A tryptophan on a β-strand, flanked by other aromatic and aliphatic side chains, marks the binding site on this cupin domain-containing protein from Methanospirillum. The binder is a 75-residue minibinder that meets it with a short strand and two helices. All structures and changes in binding described here are computed, and none has been measured in the lab.

Target sequence: MSSTLEKTTIFFPEQVVHADDMPWYSPPGWKGVFLKDLIGENQTYGKFSYHLVRVQENCEVPLHSHDTQWEWNAILGGNGTFTLDKKEISVSKGQTLVTPPGVSHIIRAGNRDIVLLAMFVPPLG

Starting binder: DSFFKLIFDFEDDEELTDAINYMQSADEDFLELFEAYQDNGGSEEFAEENKDLLSEIFEAKGEAADALVEYQKKH

Predicted structure:
Amino acid sequence: MSSTLEKTTIFFPEQVVHADDMPWYSPPGWKGVFLKDLIGENQTYGKFSYHLVRVQENCEVPLHSHDTQWEWNAILGGNGTFTLDKKEISVSKGQTLVTPPGVSHIIRAGNRDIVLLAMFVPPLG
Amino acid sequence: DSFFKLIFDFEDDEELTDAINYMQSADEDFLELFEAYQDNGGSEEFAEENKDLLSEIFEAKGEAADALVEYQKKH
Repeated sequence: MSSTLEKTTIFFPEQVVHADDMPWYSPPGWKGVFLKDLIGENQTYGKFSYHLVRVQENCEVPLHSHDTQWEWNAILGGNGTFTLDKKEISVSKGQTLVTPPGVSHIIRAGNRDIVLLAMFVPPLG
Repeated sequence: DSFFKLIFDFEDDEELTDAINYMQSADEDFLELFEAYQDNGGSEEFAEENKDLLSEIFEAKGEAADALVEYQKKH
């Protein structure tokens, strides 16, 4: 299932973002995980970034952390689990989780693809 | 019905808690606008009509981001 955001146009007074023109990519070693860099430093004056993340059913974003970024993950669709600092939490559409800098986490899709809107402060990249 | 889940308790750190809550409030405004985009099929007309609102939301998010980054510099 694709989200409307991946196919929409976002108008800023100075810029236009066409999500449909942006490629999905898969980080090395992250089988079944696809990202789209939706909104970056150019649209936020270097303050934050947004990325769409799709994790295929029964796949996971493996254990990782971000040394300097806070991460907001809003669940746009699907279901799965987040493991943060050894705690496992069931998640579904409508929930948002915050991960502090340096905290290791895993995101697992359940029996359906999970789609997240990930925000990083400061920008990822 | 969106809800915010903060797993970690920062009970003794009012400055950090305030920055997190400020960002969450701005992010909820963005997510609300995002849901409206979905309800309108992601139309360019709807996006054009709401571009100033999106700019205001992103400005607030930028202020919240600054507070988080400043907190990290101090700690």

The binder's strand pairs with target G94 and T96. Its first helix crosses that tryptophan, target W72, and its second lies over target F11, F48 and Y50. Swaps always refer to the binder, and each step is compared with the baseline, the best design up to that point.

## Step 1: Across the interface

K5N/D27R/F58Y is expected to hurt binding badly. In the baseline, binder K5 pairs with target T96 through the backbone, binder D27 hydrogen-bonds to target Y50, and binder F58 nestles among target F12, I39, T44, F48 and Y50. The variant cannot be placed reliably, so the cause is unresolved.

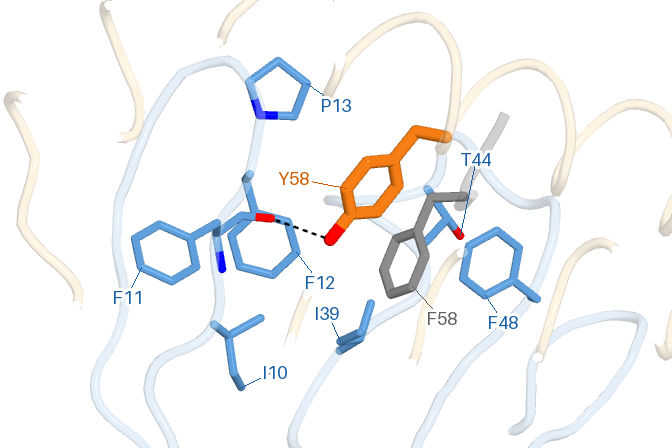
F58Y near target F12, I39, T44 and F48, with the old side chain gray, the new one orange and the target's residues blue. Here and below, any dashes link polar atoms that lie close in one sampled model; the discussion ignores those that don't recur across predictions.

## Step 2: Position 61

With K61F, computed binding goes down sharply. The second-helix lysine lies against target F48 and Y50 and hydrogen-bonds to the latter. Phenylalanine gives up that bond and reaches target M119, while binder L68 loses target V121. A rigid ring may fit poorly here.

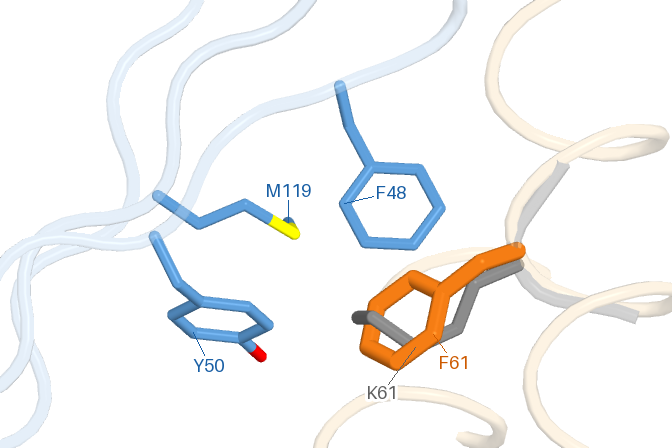
K61F beside target F48, Y50 and M119.

## Step 3: Position 44

E44I leaves predicted binding about the same. Both side chains rest on target F11 from the second helix, so the charge appears dispensable.

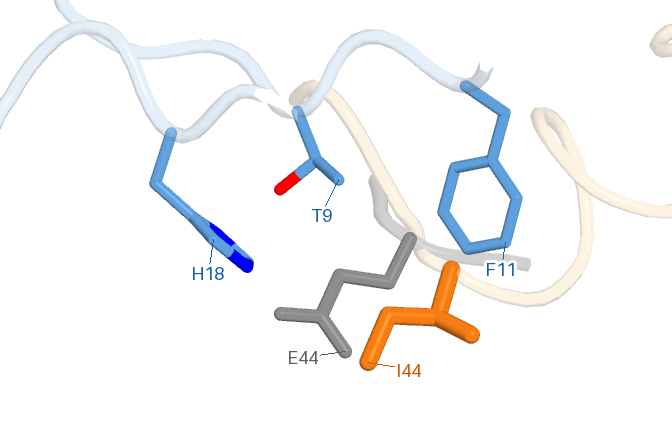
E44I with target T9, F11 and H18.

## Step 4: Position 37

Y37H makes no real difference to computed binding. Late in the first helix, tyrosine only grazes target T8, whereas histidine contacts target T9 and hydrogen-bonds to its backbone. The new bond may merely replace one to water.

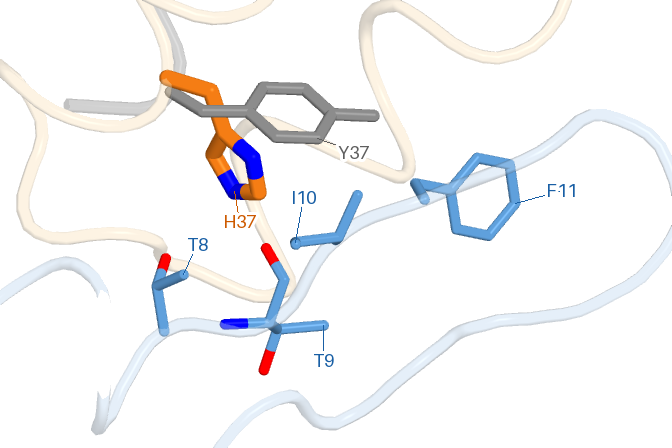
Y37H alongside target T8, T9, I10 and F11.

## Step 5: Strand and helices

Predicted binding holds steady with F3Y/F34L/K61M. Binder Y3 keeps the backbone pairing with target T96, and binder L34 still meets target L5. Binder M61, like the earlier phenylalanine, loses the bond to target Y50 and reaches M119. That suggests the ring, more than the missing bond, was the trouble in step 2.

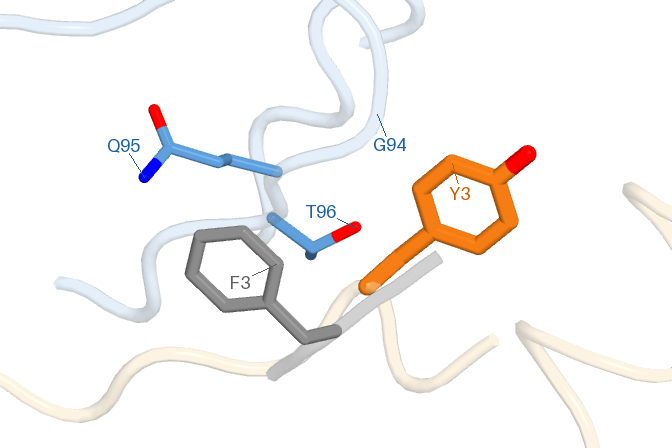
F3Y next to target G94, Q95 and T96.

## Step 6: In and before the second helix

G42Q/A47V/G62R is expected to leave affinity largely unchanged. Binder Q42 adds a hydrogen bond from the loop to the backbone of target T9, and binder V47 takes over alanine's contact with target F11. Binder R62 lies along target Y45 and K47. Losses at target T4 and F11 elsewhere may offset these gains.

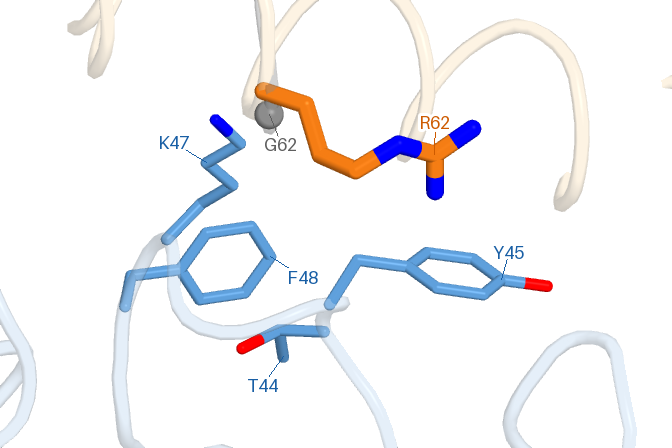
G62R near target T44, Y45, K47 and F48.

## Step 7: Aromatic side chains

Computed binding hardly moves with F4A/F10M/Y37L. Binder A4 gives up the ring's contact with target V98 but pairs with the T96 backbone. Binder M10 loses a marginal contact with target W70 and P100, and binder L37 settles on target T8. None of these rings seems essential.

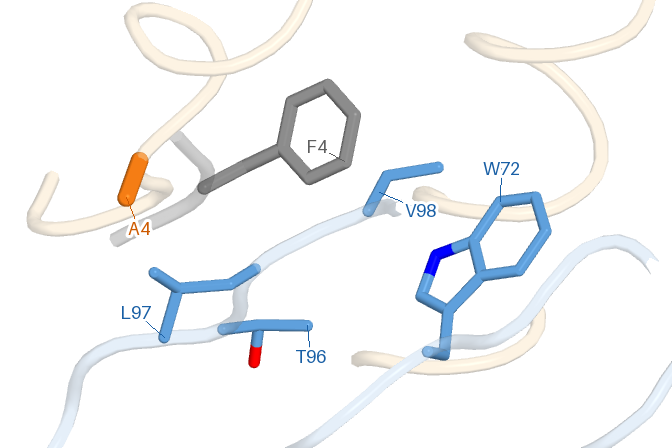
F4A with target W72, T96, L97 and V98.

## Step 8: Position 5

K5I is expected to enhance affinity, and it becomes the baseline. Lysine offers only backbone pairing with target T96. Isoleucine extends the pairing to target V98 and lays its side chain against I89, Q95 and L97. A nonpolar residue that favors strands probably helps both by covering this patch and by steadying the shared sheet.

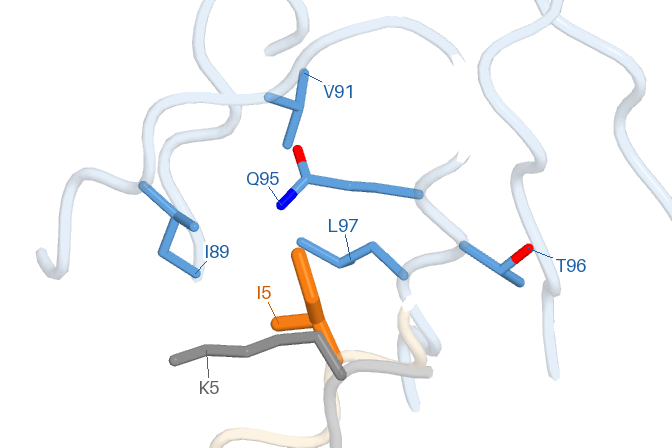
K5I among target I89, V91, Q95, T96 and L97.

## Step 9: Positions 4, 27 and 54

Predicted binding is weaker with F4Y/D27I/L54F. Binder Y4 shifts from target W72 and V98 to T96, and binder F54 keeps target F11 but loses F12. Binder I27 reaches target M119 but cannot hydrogen-bond to Y50 as aspartate does. Any of these losses could be responsible.

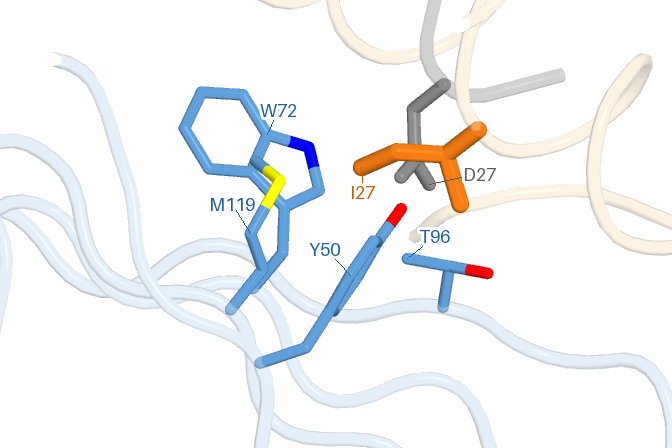
D27I with target Y50, W72, T96 and M119.

## Step 10: Position 23

M23F is expected to reduce affinity greatly. The first-helix methionine sits on target W72 and M119, and phenylalanine keeps both while adding V121. However, binder I20 loses target W72, and binder I5 and I7 lose target I89 and K87. The bulkier ring may push neighboring parts of the binder out of place.

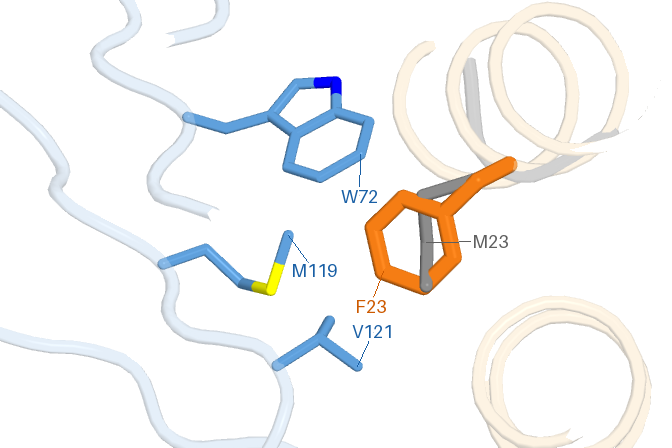
M23F against target W72, M119 and V121.

## Step 11: Both helices

Computed binding goes down steeply with I20S/Q38R/A65T. In the baseline, binder I20 covers target W70 and W72, binder Q38 meets target T4, and binder A65 fits against target K47 and V121. No dependable pose emerges for the variant. Losing nonpolar cover over the tryptophans is a plausible cause, though untested alone.

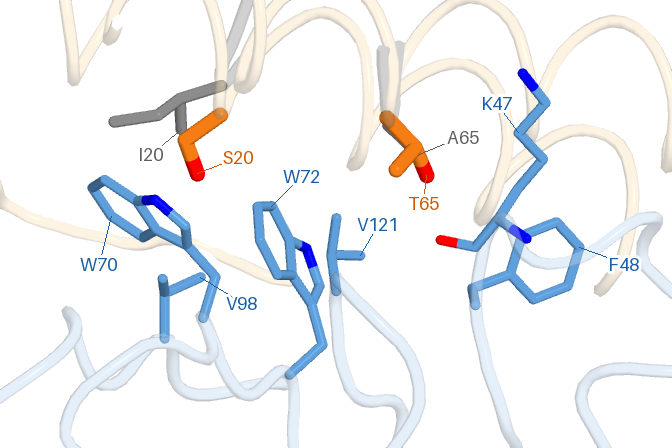
A65T and I20S, laid onto the earlier design's pose, with target K47, F48, W70, W72, V98 and V121.

## Step 12: The N-terminus and position 61

S2W/F3E/K61M is expected to help, and all three swaps carry forward. Where serine only brushes target G94, binder W2 spreads across target A74, I75, L76, G94 and Q95. Binder E3 preserves the strand pairing and adds a hydrogen bond to target Q95, while binder M61 stays on target F48 and Y50. The tryptophan's broad nonpolar contact is the likeliest contributor, but it is not isolated.

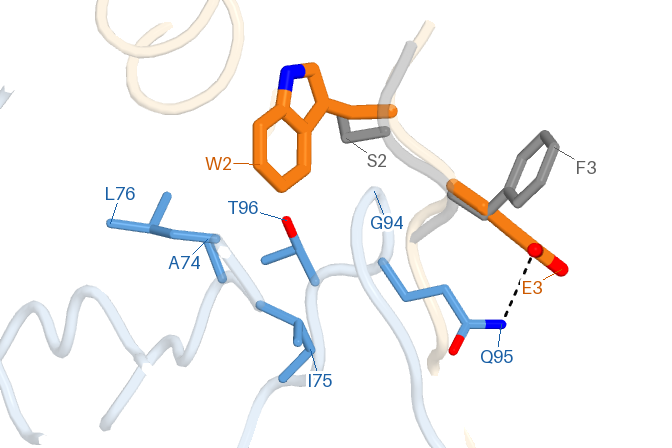
S2W and F3E with target A74, I75, L76, G94, Q95 and T96.

## Step 13: Along the second helix

E44A/A65V/D66E is expected to hurt binding. Binder A44 loses glutamate's contact with target T9, while binder E66 retains the salt bridge to target K47. Binder V65 keeps alanine's partners, target K47 and V121, but nearby binder L68 comes off target W72. The branched valine may lift the helix.

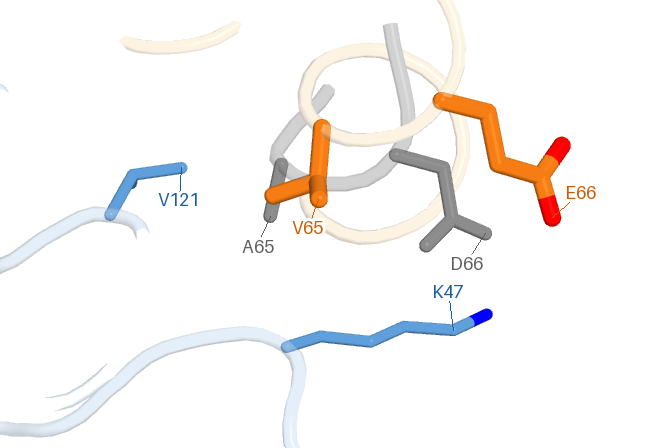
A65V and D66E beside target K47 and V121.

## Step 14: Positions 7, 27 and 34

With I7P/D27N/F34L, predicted binding is stronger, giving a new baseline. Just past the strand, binder P7 keeps isoleucine's contacts with target L84 and I89 and adds a backbone hydrogen bond to K87. Binder N27 preserves the bond to target Y50 without a charge, and binder L34 retains target L5 while releasing T4 and T8. Proline may stiffen the loop usefully, although the swaps cannot be credited separately.

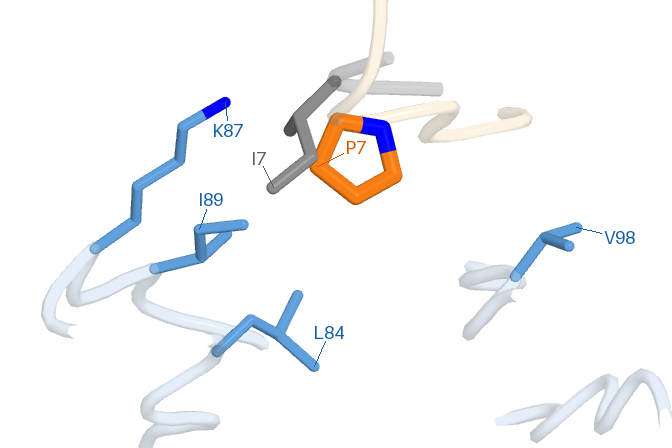
I7P near target L84, K87, I89 and V98.

## Step 15: Positions 5, 32 and 61

I5L/E32D/M61K has little effect on computed binding. Binder L5 loses target I89 but keeps Q95, L97 and the strand pairing, so leucine seems an adequate substitute. Binder position 32 makes no lasting contact either way. Binder K61 regains the hydrogen bond to target Y50 and leaves M119.

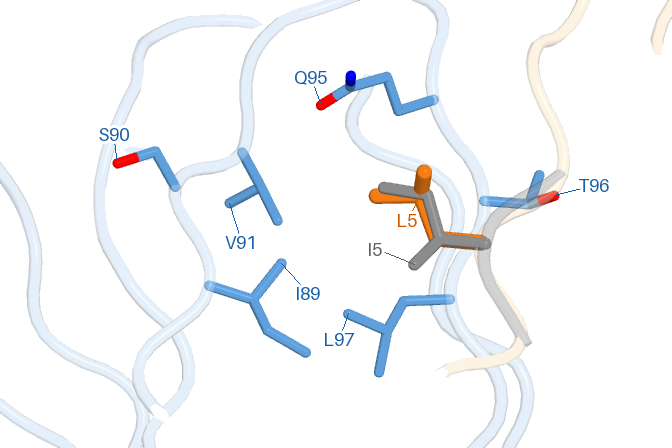
I5L with target I89, S90, V91, Q95, T96 and L97.

## Step 16: Positions 3, 47 and 68

Predicted binding is much weaker with E3G/A47G/L68Y. Binder G3 keeps its backbone pairing but loses target Q95, and binder G47 almost leaves target F11. On the second helix, binder Y68 hydrogen-bonds to target W70 but abandons leucine's contacts with W72 and V121. Both the lost packing and the flexibility of glycine could contribute.

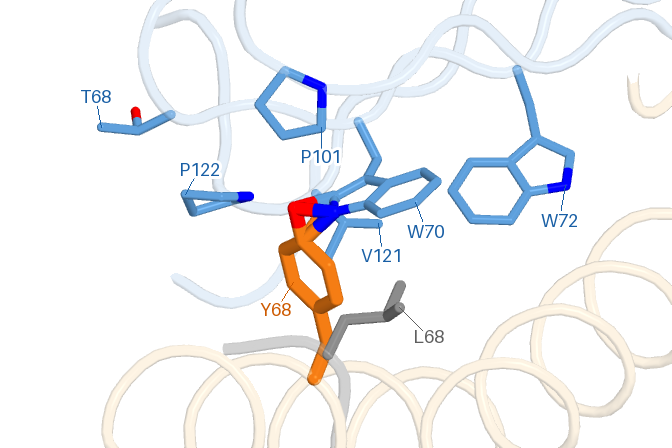
L68Y near target T68, W70, W72, P101, V121 and P122.

## Step 17: Around the tryptophans

M23K/Q24M/L68I brings a large drop in computed binding. Binder K23 hydrogen-bonds to target Y50 but loses M119 and puts a charge beside W72. Binder M24 forfeits glutamine's hydrogen bonds to target W72 and T96. Binder I68 keeps all of leucine's partners, so the first two swaps are the likelier causes.

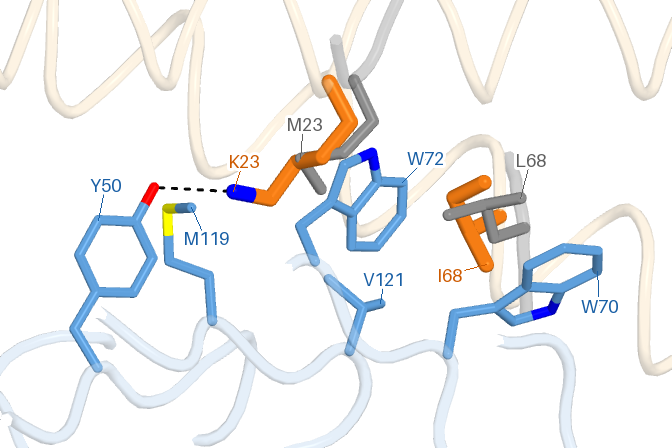
L68I and M23K with target Y50, W70, W72, M119 and V121.

## The design and its target

The best design comes from step 14 and carries S2W/F3E/K5I/I7P/D27N/F34L/K61M. Its predicted binding is far stronger than the starting binder's, and its interface is modelled with confidence.

Final binder: DWEFILPFDFEDDEELTDAINYMQSANEDFLELLEAYQDNGGSEEFAEENKDLLSEIFEAMGEAADALVEYQKKH

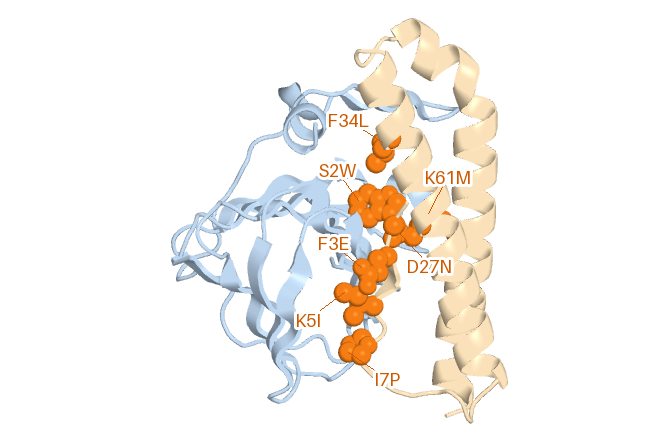
The whole final complex, with the target pale blue, the binder pale orange and side chains that differ from the start as orange spheres.

The predictions favor a binder strand paired with target G94, T96 and V98. The clearest gain comes from an aliphatic side chain at binder position 5, facing target L97. Tryptophan at 2, glutamate at 3 and proline at 7 are also favored, though only as parts of combined swaps.

Over target W70, W72, M119 and V121, they favor keeping binder I20, M23 and L68, with a small alanine at 65. Binder F58 fills the nonpolar patch at target F12, I39 and F48. The best design also retains polar partners: binder Q24 for target W72 and T96, N27 for target Y50, and D66 for target K47. Binder position 61 accepts flexible methionine or lysine, while 37 and 44 tolerate changes with little predicted benefit.

The firmest thing to avoid is phenylalanine at binder position 23 or 61, since each alone sharply weakens predicted binding despite reaching further across the target. Combined swaps also argue, less certainly, against polar residues at 20 or 23, branching at 65 and tyrosine at 68.